The target was the OB-fold domain-containing protein RecQ mediated genome instability protein 1, from Debaryomycetaceae.

Target sequence: MSEIAIASSNSFDSAKYVSESASVTKEPVLFHILHIINISKSRLSQRDDWLEYSDPNSASVDRLNKSKKMVREVNIDDDGPIVSAFDVYKLLLQDSHKNVCYAFEKEPLRFLRDQRQSTGTPLPIRLGGKLLVKKDTPVWNGVLFLENRQCTYLGVDANDPLNAQLNTGLVEKYIAILDQELKS

Starting minibinder: MKKYLRKLLKFLEKEAKNIQKEMDNPPSYAEFFGVDPESYTKALYNEFVEIQEAIEILKKILK

Predicted complex (target, then binder):
Amino acid sequence: MSEIAIASSNSFDSAKYVSESASVTKEPVLFHILHIINISKSRLSQRDDWLEYSDPNSASVDRLNKSKKMVREVNIDDDGPIVSAFDVYKLLLQDSHKNVCYAFEKEPLRFLRDQRQSTGTPLPIRLGGKLLVKKDTPVWNGVLFLENRQCTYLGVDANDPLNAQLNTGLVEKYIAILDQELKS
Amino acid sequence: MKKYLRKLLKFLEKEAKNIQKEMDNPPSYAEFFGVDPESYTKALYNEFVEIQEAIEILKKILK
């Protein structure tokens, strides 16, 4: 039995990790990545990104992108300092037993920044990919804190029905999510 | 290093407010992910508790 098959049979019961102190996971668990949120960008900015993606006529790669570049260039020159926004992601994960938990990247996770995984959308990767989270991963109150050494990203299985469920109607879904978060 | 930690504190405080809003008005979009709304709400509550603890630790470090 492969290490991946073993991890897929394990469950992540967040109640086991509700404690007064930090803990580590006791076994490897295979998760699906259901949702990705960039907590270093405003929800409004992310909503604008989805609108731009959905309306290629108004955002057209050639003309509007050129205008946006000119405006940004002027602002950067006036400001002077190099402003680097490190993307910080949180993930909604689900194991094979339907247990869900949130995870924060404790450091920039390489698989979220891999150009070969690029979707061409505001998302850094396709939803529904499998993530192997190894034993001894930091966990507090059922929330995982992920480092690169604890993660093996396995990608999306095209035959997994979750793939179609998560990625169909993606623009409409994310605009609805962001609208609800902005209204609340 | 303190500059980075102040940035992280800012992001976490903003995210805590977002999580609080979601808990006050539970999201309808859990169904997009095929997740039971109660399971989603539990995960959200756990996240809120943890992020508040992280914020308090960072404030002490930066004091």
């Amino acid at each position: 039995m492969s290490e991946i098959a073993i991890a897929s049979s394990n469950s992540f019961d967040s109640a086991k990790y509700v404690s007064e102190s930090a803990s580590v996971t006791k076994e490897p668990v295979l998760f699906h990545i259901l949702h990705i949120i960039n907590i270093s960008k405003s929800r409004l900015s992310q909503r604008d990104d989805w609108l731009e993606y959905s309306d290629p006529n108004s955002a057209s790669v050639d003309r509007l992108n050129k205008s946006k570049k000119m405006v940004r260039e002027v602002n950067i020159d006036d400001d002077g300092p190099i402003v680097s926004a490190f993307d910080v992601y949180k993930l909604l994960l689900q194991d094979s037993h339907k247990n869900v938990c949130y995870a924060f990247e404790k450091e920039p996770l390489r698989f979220l920044r891999d150009q070969r995984q690029s979707t061409g959308t505001p998302l850094p990767i396709r939803l529904g990919g499998k993530l192997l989270v190894k034993k001894d991963t930091p966990v507090w109150n059922g929330v995982l804190f992920l480092e690169n050494r604890q993660c093996t990203y396995l990608g999306v299985d095209a035959n997994d029905p979750l793939n179609a469920q998560l990625n169909t109607g993606l623009v409409e879904k994310y605009i609805a999510i962001l609208d609800q978060e902005l209204k609340s | 290093m303190k500059k980075y930690l102040r940035k992280l504190l800012k992001f976490l405080e903003k995210e805590a407010k977002n999580i609080q809003k979601e808990m006050d008005n539970p999201p309808s979009y859990a169904e997009f992910f095929g997740v039971d709304p109660e399971s989603y709400t539990k995960a959200l509550y756990n996240e809120f508790v943890e992020i508040q603890e992280a914020i308090e630790i960072l404030k002490k470090i930066l004091k």

All structures and binding outcomes described here were predicted by computation, and none was measured.

## Trial 1: E22R+E47D

E22R+E47D left predicted binding about the same, and the starting design remained the baseline. Binder R22, in helix 1, replaced a like-charge pairing with target E181 by a salt bridge, but lay near the target's positive R43 and K90. In helix 3, the shorter D47 kept its salt bridge to target K90 while losing target F104. These gains and losses may have cancelled.

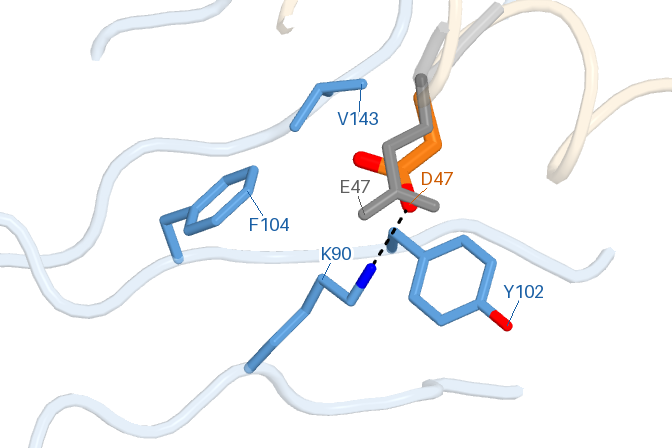
E47D is shown with the old side chain in gray, the new one in orange and target K90, Y102, F104 and V143 in blue. Dashes in these pictures mark polar contacts in a single prediction; the text counts only contacts that most of the models share.

## Trial 2: E50M

E50M was predicted to boost binding greatly and became the baseline. The glutamate, in binder helix 3, had rested against target W140 and V143. Methionine kept those contacts and reached F104 and F145 as well, while the backbone of binder N46 gained a hydrogen bond to target N141. This hydrophobic patch probably favored a nonpolar side chain over a charge that is costly to shield from water.

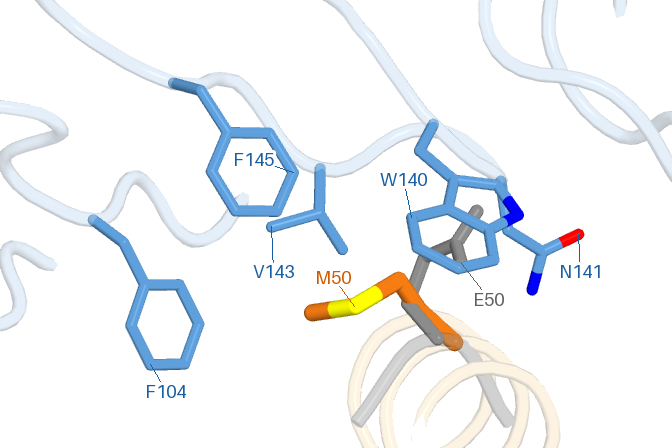
E50M is shown with target F104, W140, N141, V143 and F145.

## Trial 3: E15D+E22P

By the model, E15D+E22P was less likely to bind and was not kept. Binder D15 retained the salt bridges to target R43 and K90 but no longer packed against target I39. Binder P22 hardly reached target E181, and proline may also have strained helix 1. Either swap could have been responsible.

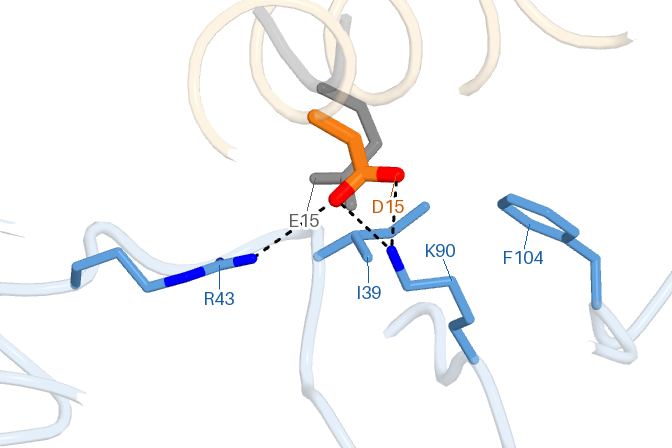
E15D is shown with target I39, R43, K90 and F104.

## Trial 4: E22K+A43R

E22K+A43R was predicted to diminish binding sharply and was discarded. Binder K22 bridged to target E181 near the target's R43 and K90, much as arginine had without evident harm. That cast suspicion on A43R in helix 3, where a small alanine had sat against target V100 and C101. The arginine hydrogen-bonded to target S14 and packed on V100 and Y102, but may have been too bulky there.

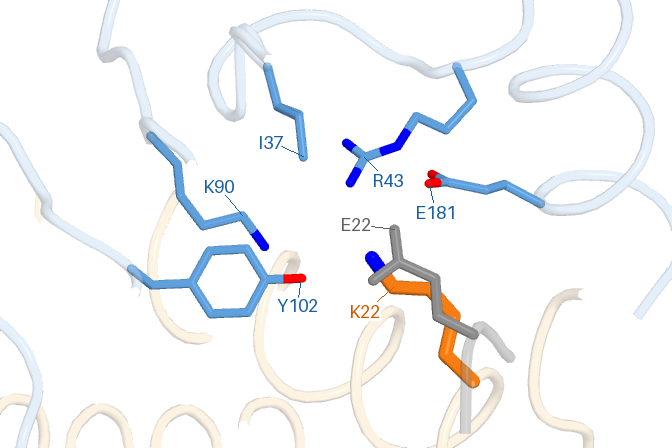
E22K is shown with target I37, R43, K90, Y102 and E181.

## Trial 5: K7W+E47M

With K7W+E47M, predicted binding scarcely moved and the baseline stood. Binder K7, in helix 1, had made no lasting contact, and tryptophan only grazed target V83. Binder M47 packed against target K90, Y102 and F104 as glutamate had, suggesting that the lost salt bridge to K90 was dispensable.

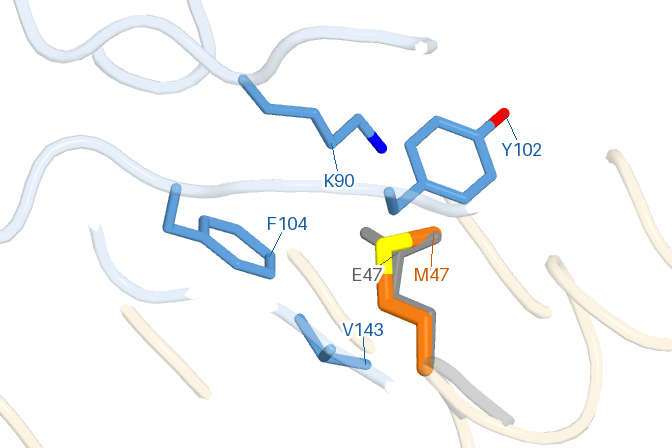
E47M is shown with target K90, Y102, F104 and V143.

## Trial 6: A54I

A54I made the design neither more nor less likely to bind, by the model, and was dropped. Both residues, in binder helix 3, lay against target W140, but nearby binder E53 lost its packing on that ring after the swap. The added bulk apparently offered no net gain.

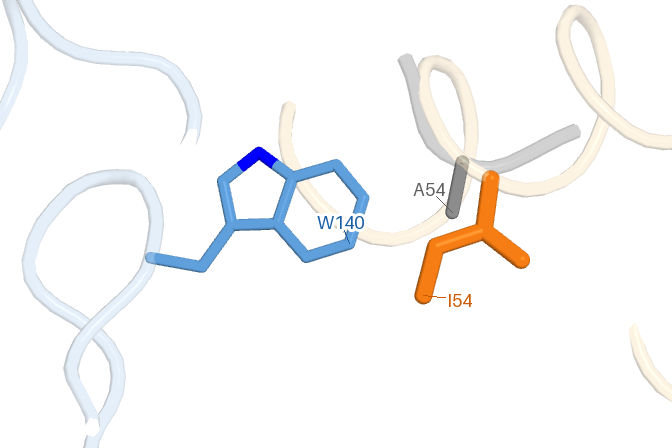
A54I is shown with target W140.

## Trial 7: E22D

The baseline was retained after E22D, which had little effect on predicted binding. Like glutamate, the binder's aspartate packed against target E181 and held a negative charge close to it. Shortening the side chain left that relationship intact.

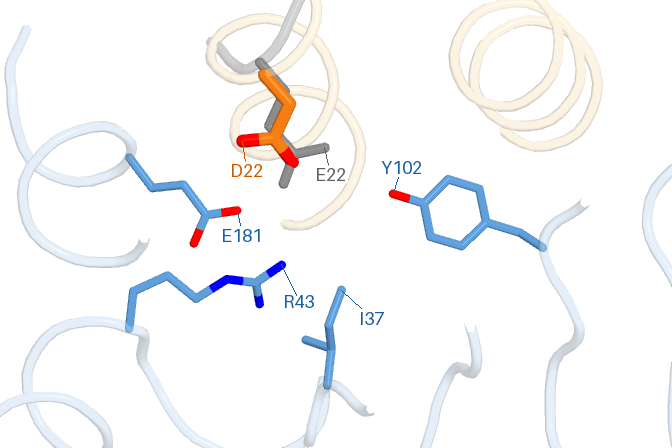
E22D is shown with target I37, R43, Y102 and E181.

## Trial 8: E15R+F33A

E15R+F33A was far less likely to bind, by the model, and was set aside. Binder R15 lost the packing on target I39 and placed a positive charge beside target R43 and K90, where glutamate had formed salt bridges. In helix 2, F33A removed a ring that had packed against target H35, L92 and I177, leaving only glancing contacts. Both changes were plausibly harmful, but their shares could not be separated.

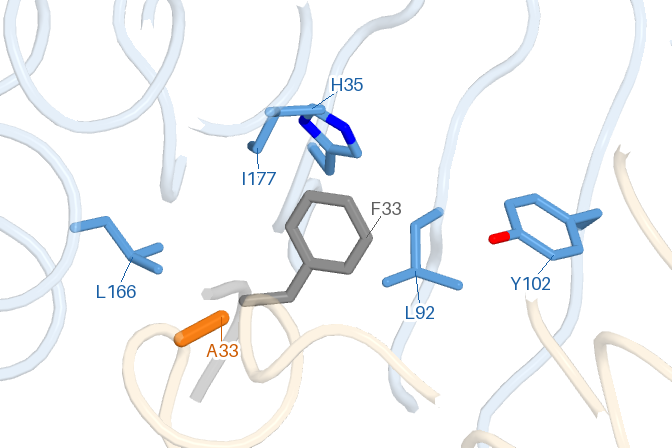
F33A is shown with target H35, L92, Y102, L166 and I177.

## Trial 9: M1S+F11I

M1S+F11I was predicted to boost binding and was adopted as the baseline. Binder position 1 made no stable contact as either residue. In helix 1, I11 kept the phenylalanine's packing on target I39 and S40 and added target F86. The branched side chain may have fitted this surface better, although it was not tested alone.

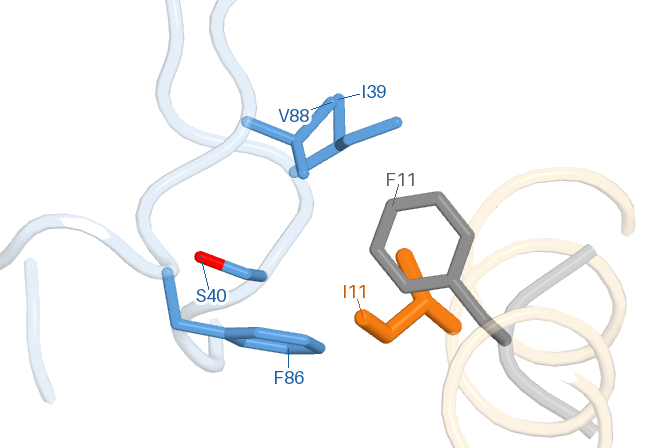
F11I is shown with target I39, S40, F86 and V88.

## Trial 10: E15R+N25D

Predicted binding was greatly diminished by E15R+N25D, so the baseline held. Binder R15 still touched target I39 but lacked the salt bridges to target R43 and K90, and binder I11 lost its packing on target I39 and S40. Binder loop position 25 only brushed target Q180 before and after. Together with trial 8, this suggested that charge reversal at position 15 was the main fault.

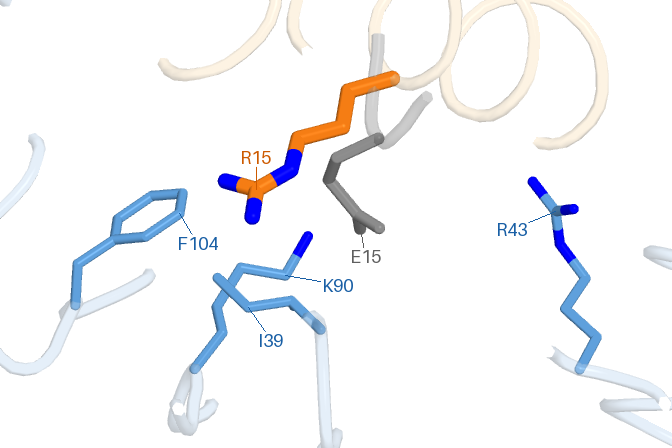
E15R is shown with target I39, R43, K90 and F104.

## Trial 11: N18V+F33Y

By the model, N18V+F33Y was more likely to bind, and both swaps were carried into the baseline. In binder helix 1, V18 kept the contact with target R43 and added target E181. Binder Y33 gave up target L34 but still packed against H35, L92 and I177, and it gained a hydrogen bond to H35. Either valine's extra packing or tyrosine's hydroxyl could have helped.

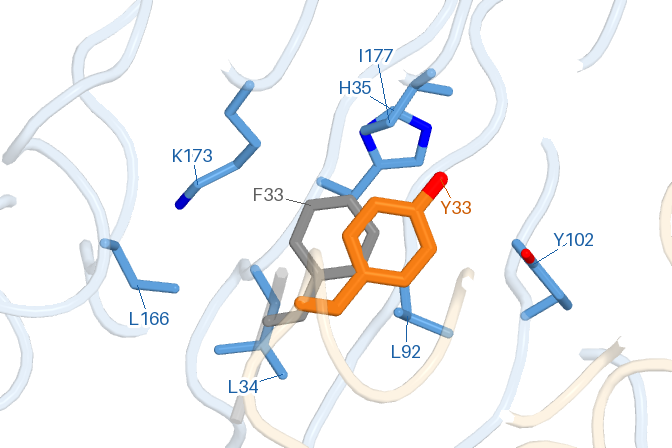
F33Y is shown with target L34, H35, L92, Y102, L166, K173 and I177.

## Trial 12: I57Y

I57Y left the modelled likelihood of binding much as it was and was not retained. Isoleucine, late in binder helix 3, had packed against target W140, whereas tyrosine found no consistent partner. Binder I51 also lost target F104. These contacts seemed to contribute little.

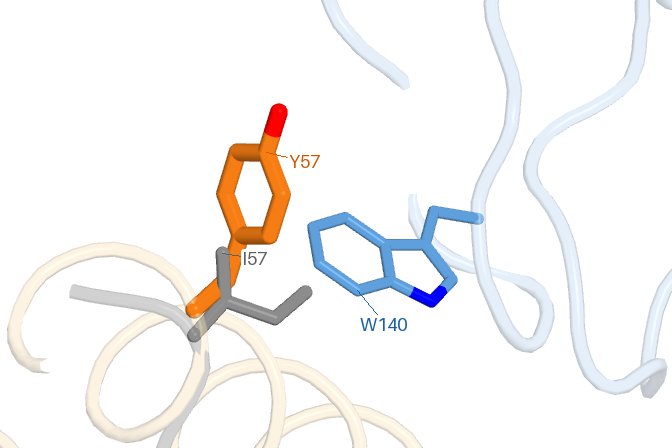
I57Y is shown with target W140.

## Trial 13: S28T+E53G

Little change in binding was predicted for S28T+E53G, and the baseline stayed. In binder helix 2, T28 lost the serine's hydrogen bond to target Q180. In helix 3, G53 gave up the glutamate's hydrogen bond and packing with target W140. Such bonds may have been worth little because water can replace them.

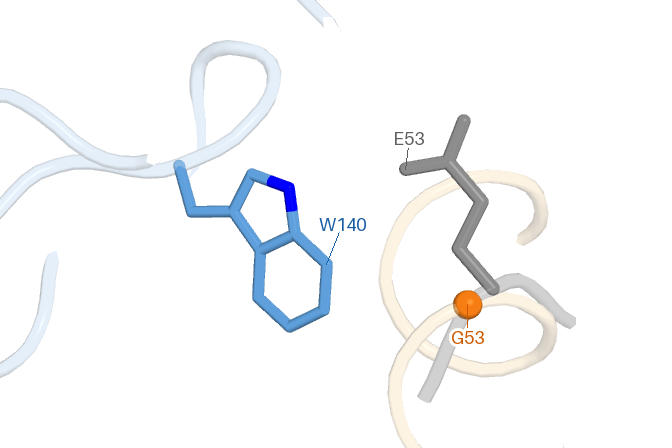
E53G is shown with target W140.

## Trial 14: Y4A

Y4A was about as likely to bind as the baseline, by the model, and was not adopted. The tyrosine, early in binder helix 1, had packed against target F86, which alanine hardly reached. That aromatic contact appeared to be expendable.

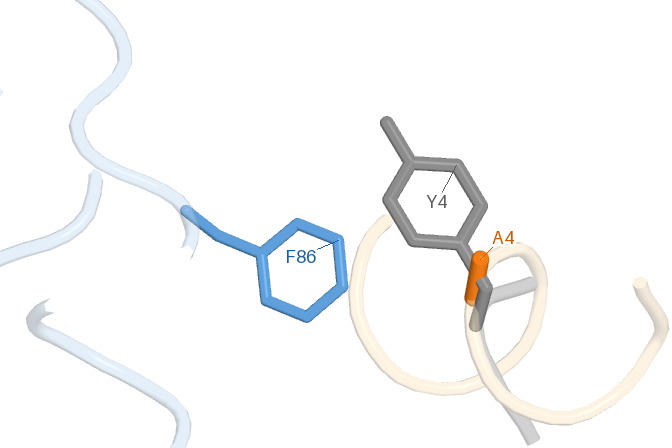
Y4A is shown with target F86.

## Trial 15: M50V

M50V was predicted neither to boost nor to diminish binding appreciably, so methionine stayed. The binder's valine lost target F104, kept W140, V143 and F145, and added N141. The gain in trial 2 therefore probably came from replacing a charge with a nonpolar group, rather than from methionine's reach.

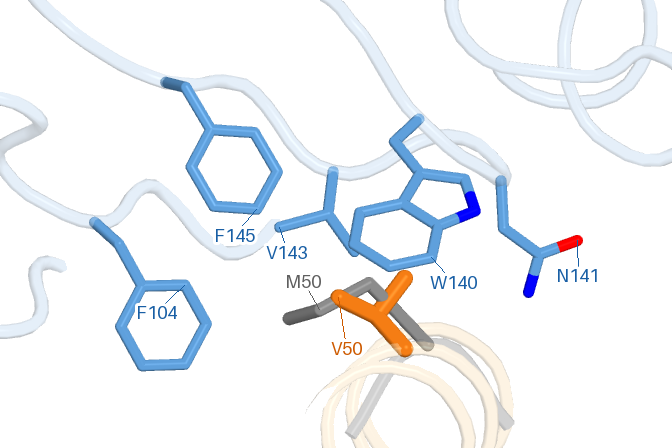
M50V is shown with target F104, W140, N141, V143 and F145.

## Trial 16: K7R

Predicted binding held steady with K7R, and the swap was not kept. In this baseline, binder K7 packed against target F86. Arginine instead hydrogen-bonded to that residue's backbone, apparently an even exchange.

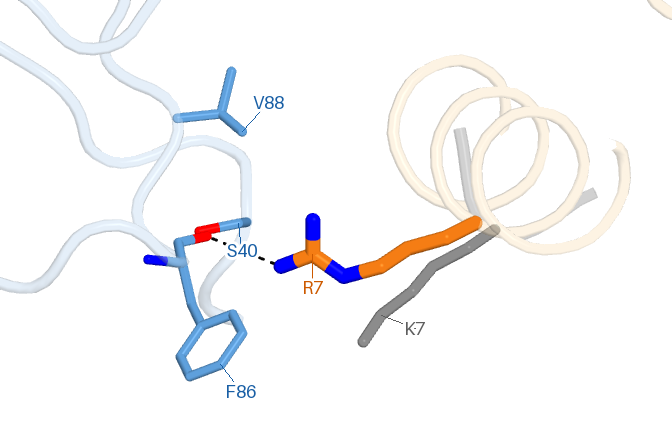
K7R is shown with target S40, F86 and V88.

## Trial 17: K7R+P27E

K7R+P27E produced no clear shift in predicted binding, leaving the baseline in place. Binder R7 again traded packing on target F86 for a hydrogen bond to its backbone. Position 27, in binder helix 2, had no regular target contact as proline or glutamate, consistent with the lack of effect.

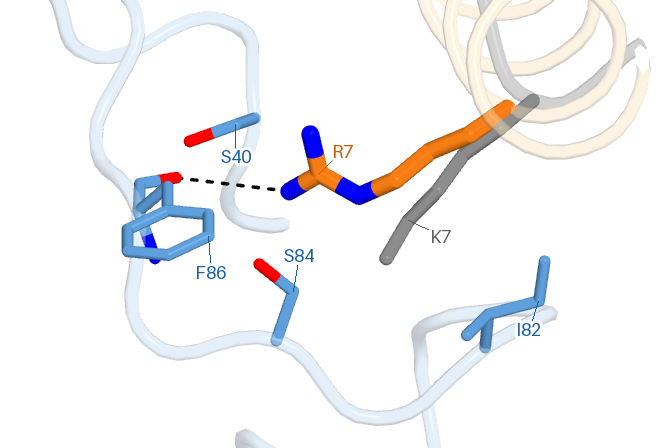
K7R is shown with target S40, I82, S84 and F86.

## What the target favored

The best design came from trial 11 and carried M1S+F11I+N18V+F33Y+E50M. By the model, it was far more likely to bind than the starting design, and its interface was predicted with confidence.

Final sequence: SKKYLRKLLKILEKEAKVIQKEMDNPPSYAEFYGVDPESYTKALYNEFVMIQEAIEILKKILK

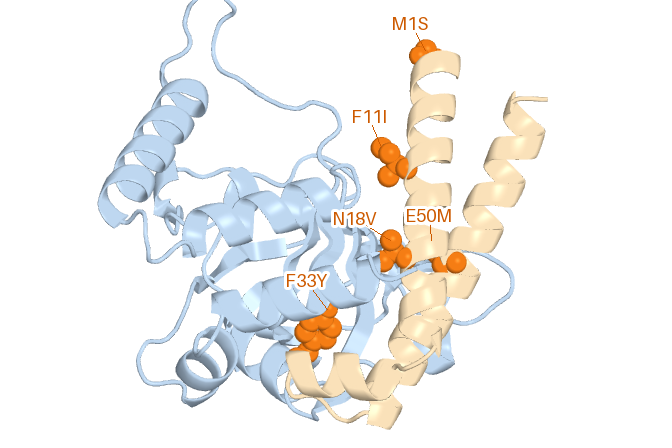
The whole final complex is shown with the target in pale blue, the binder in pale orange and the side chains that differ from the start as orange spheres.

The predictions most clearly favored a nonpolar residue, methionine or valine, at binder position 50, against target W140, V143 and F145. Evidence from paired swaps also favored glutamate at binder 15, beside target I39, R43 and K90, and an aromatic ring at binder 33, against target H35, L92 and I177, with tyrosine adding a hydrogen bond. Small or branched nonpolar residues appeared to suit binder 11 (target I39 and S40), 18 (target R43 and E181) and 43 (target V100 and C101). Binder Y29, F32 and Y40 supplied further aromatic packing but were never varied.

Binder positions 4, 7, 27, 28, 47, 53, 54 and 57 tolerated the swaps tried, and position 22 accepted either charge. The predictions argued against glutamate at binder 50 and arginine at 15. More tentatively, since each was tried only once and with another swap, they disfavored aspartate at 15, proline at 22, alanine at 33 and arginine at 43.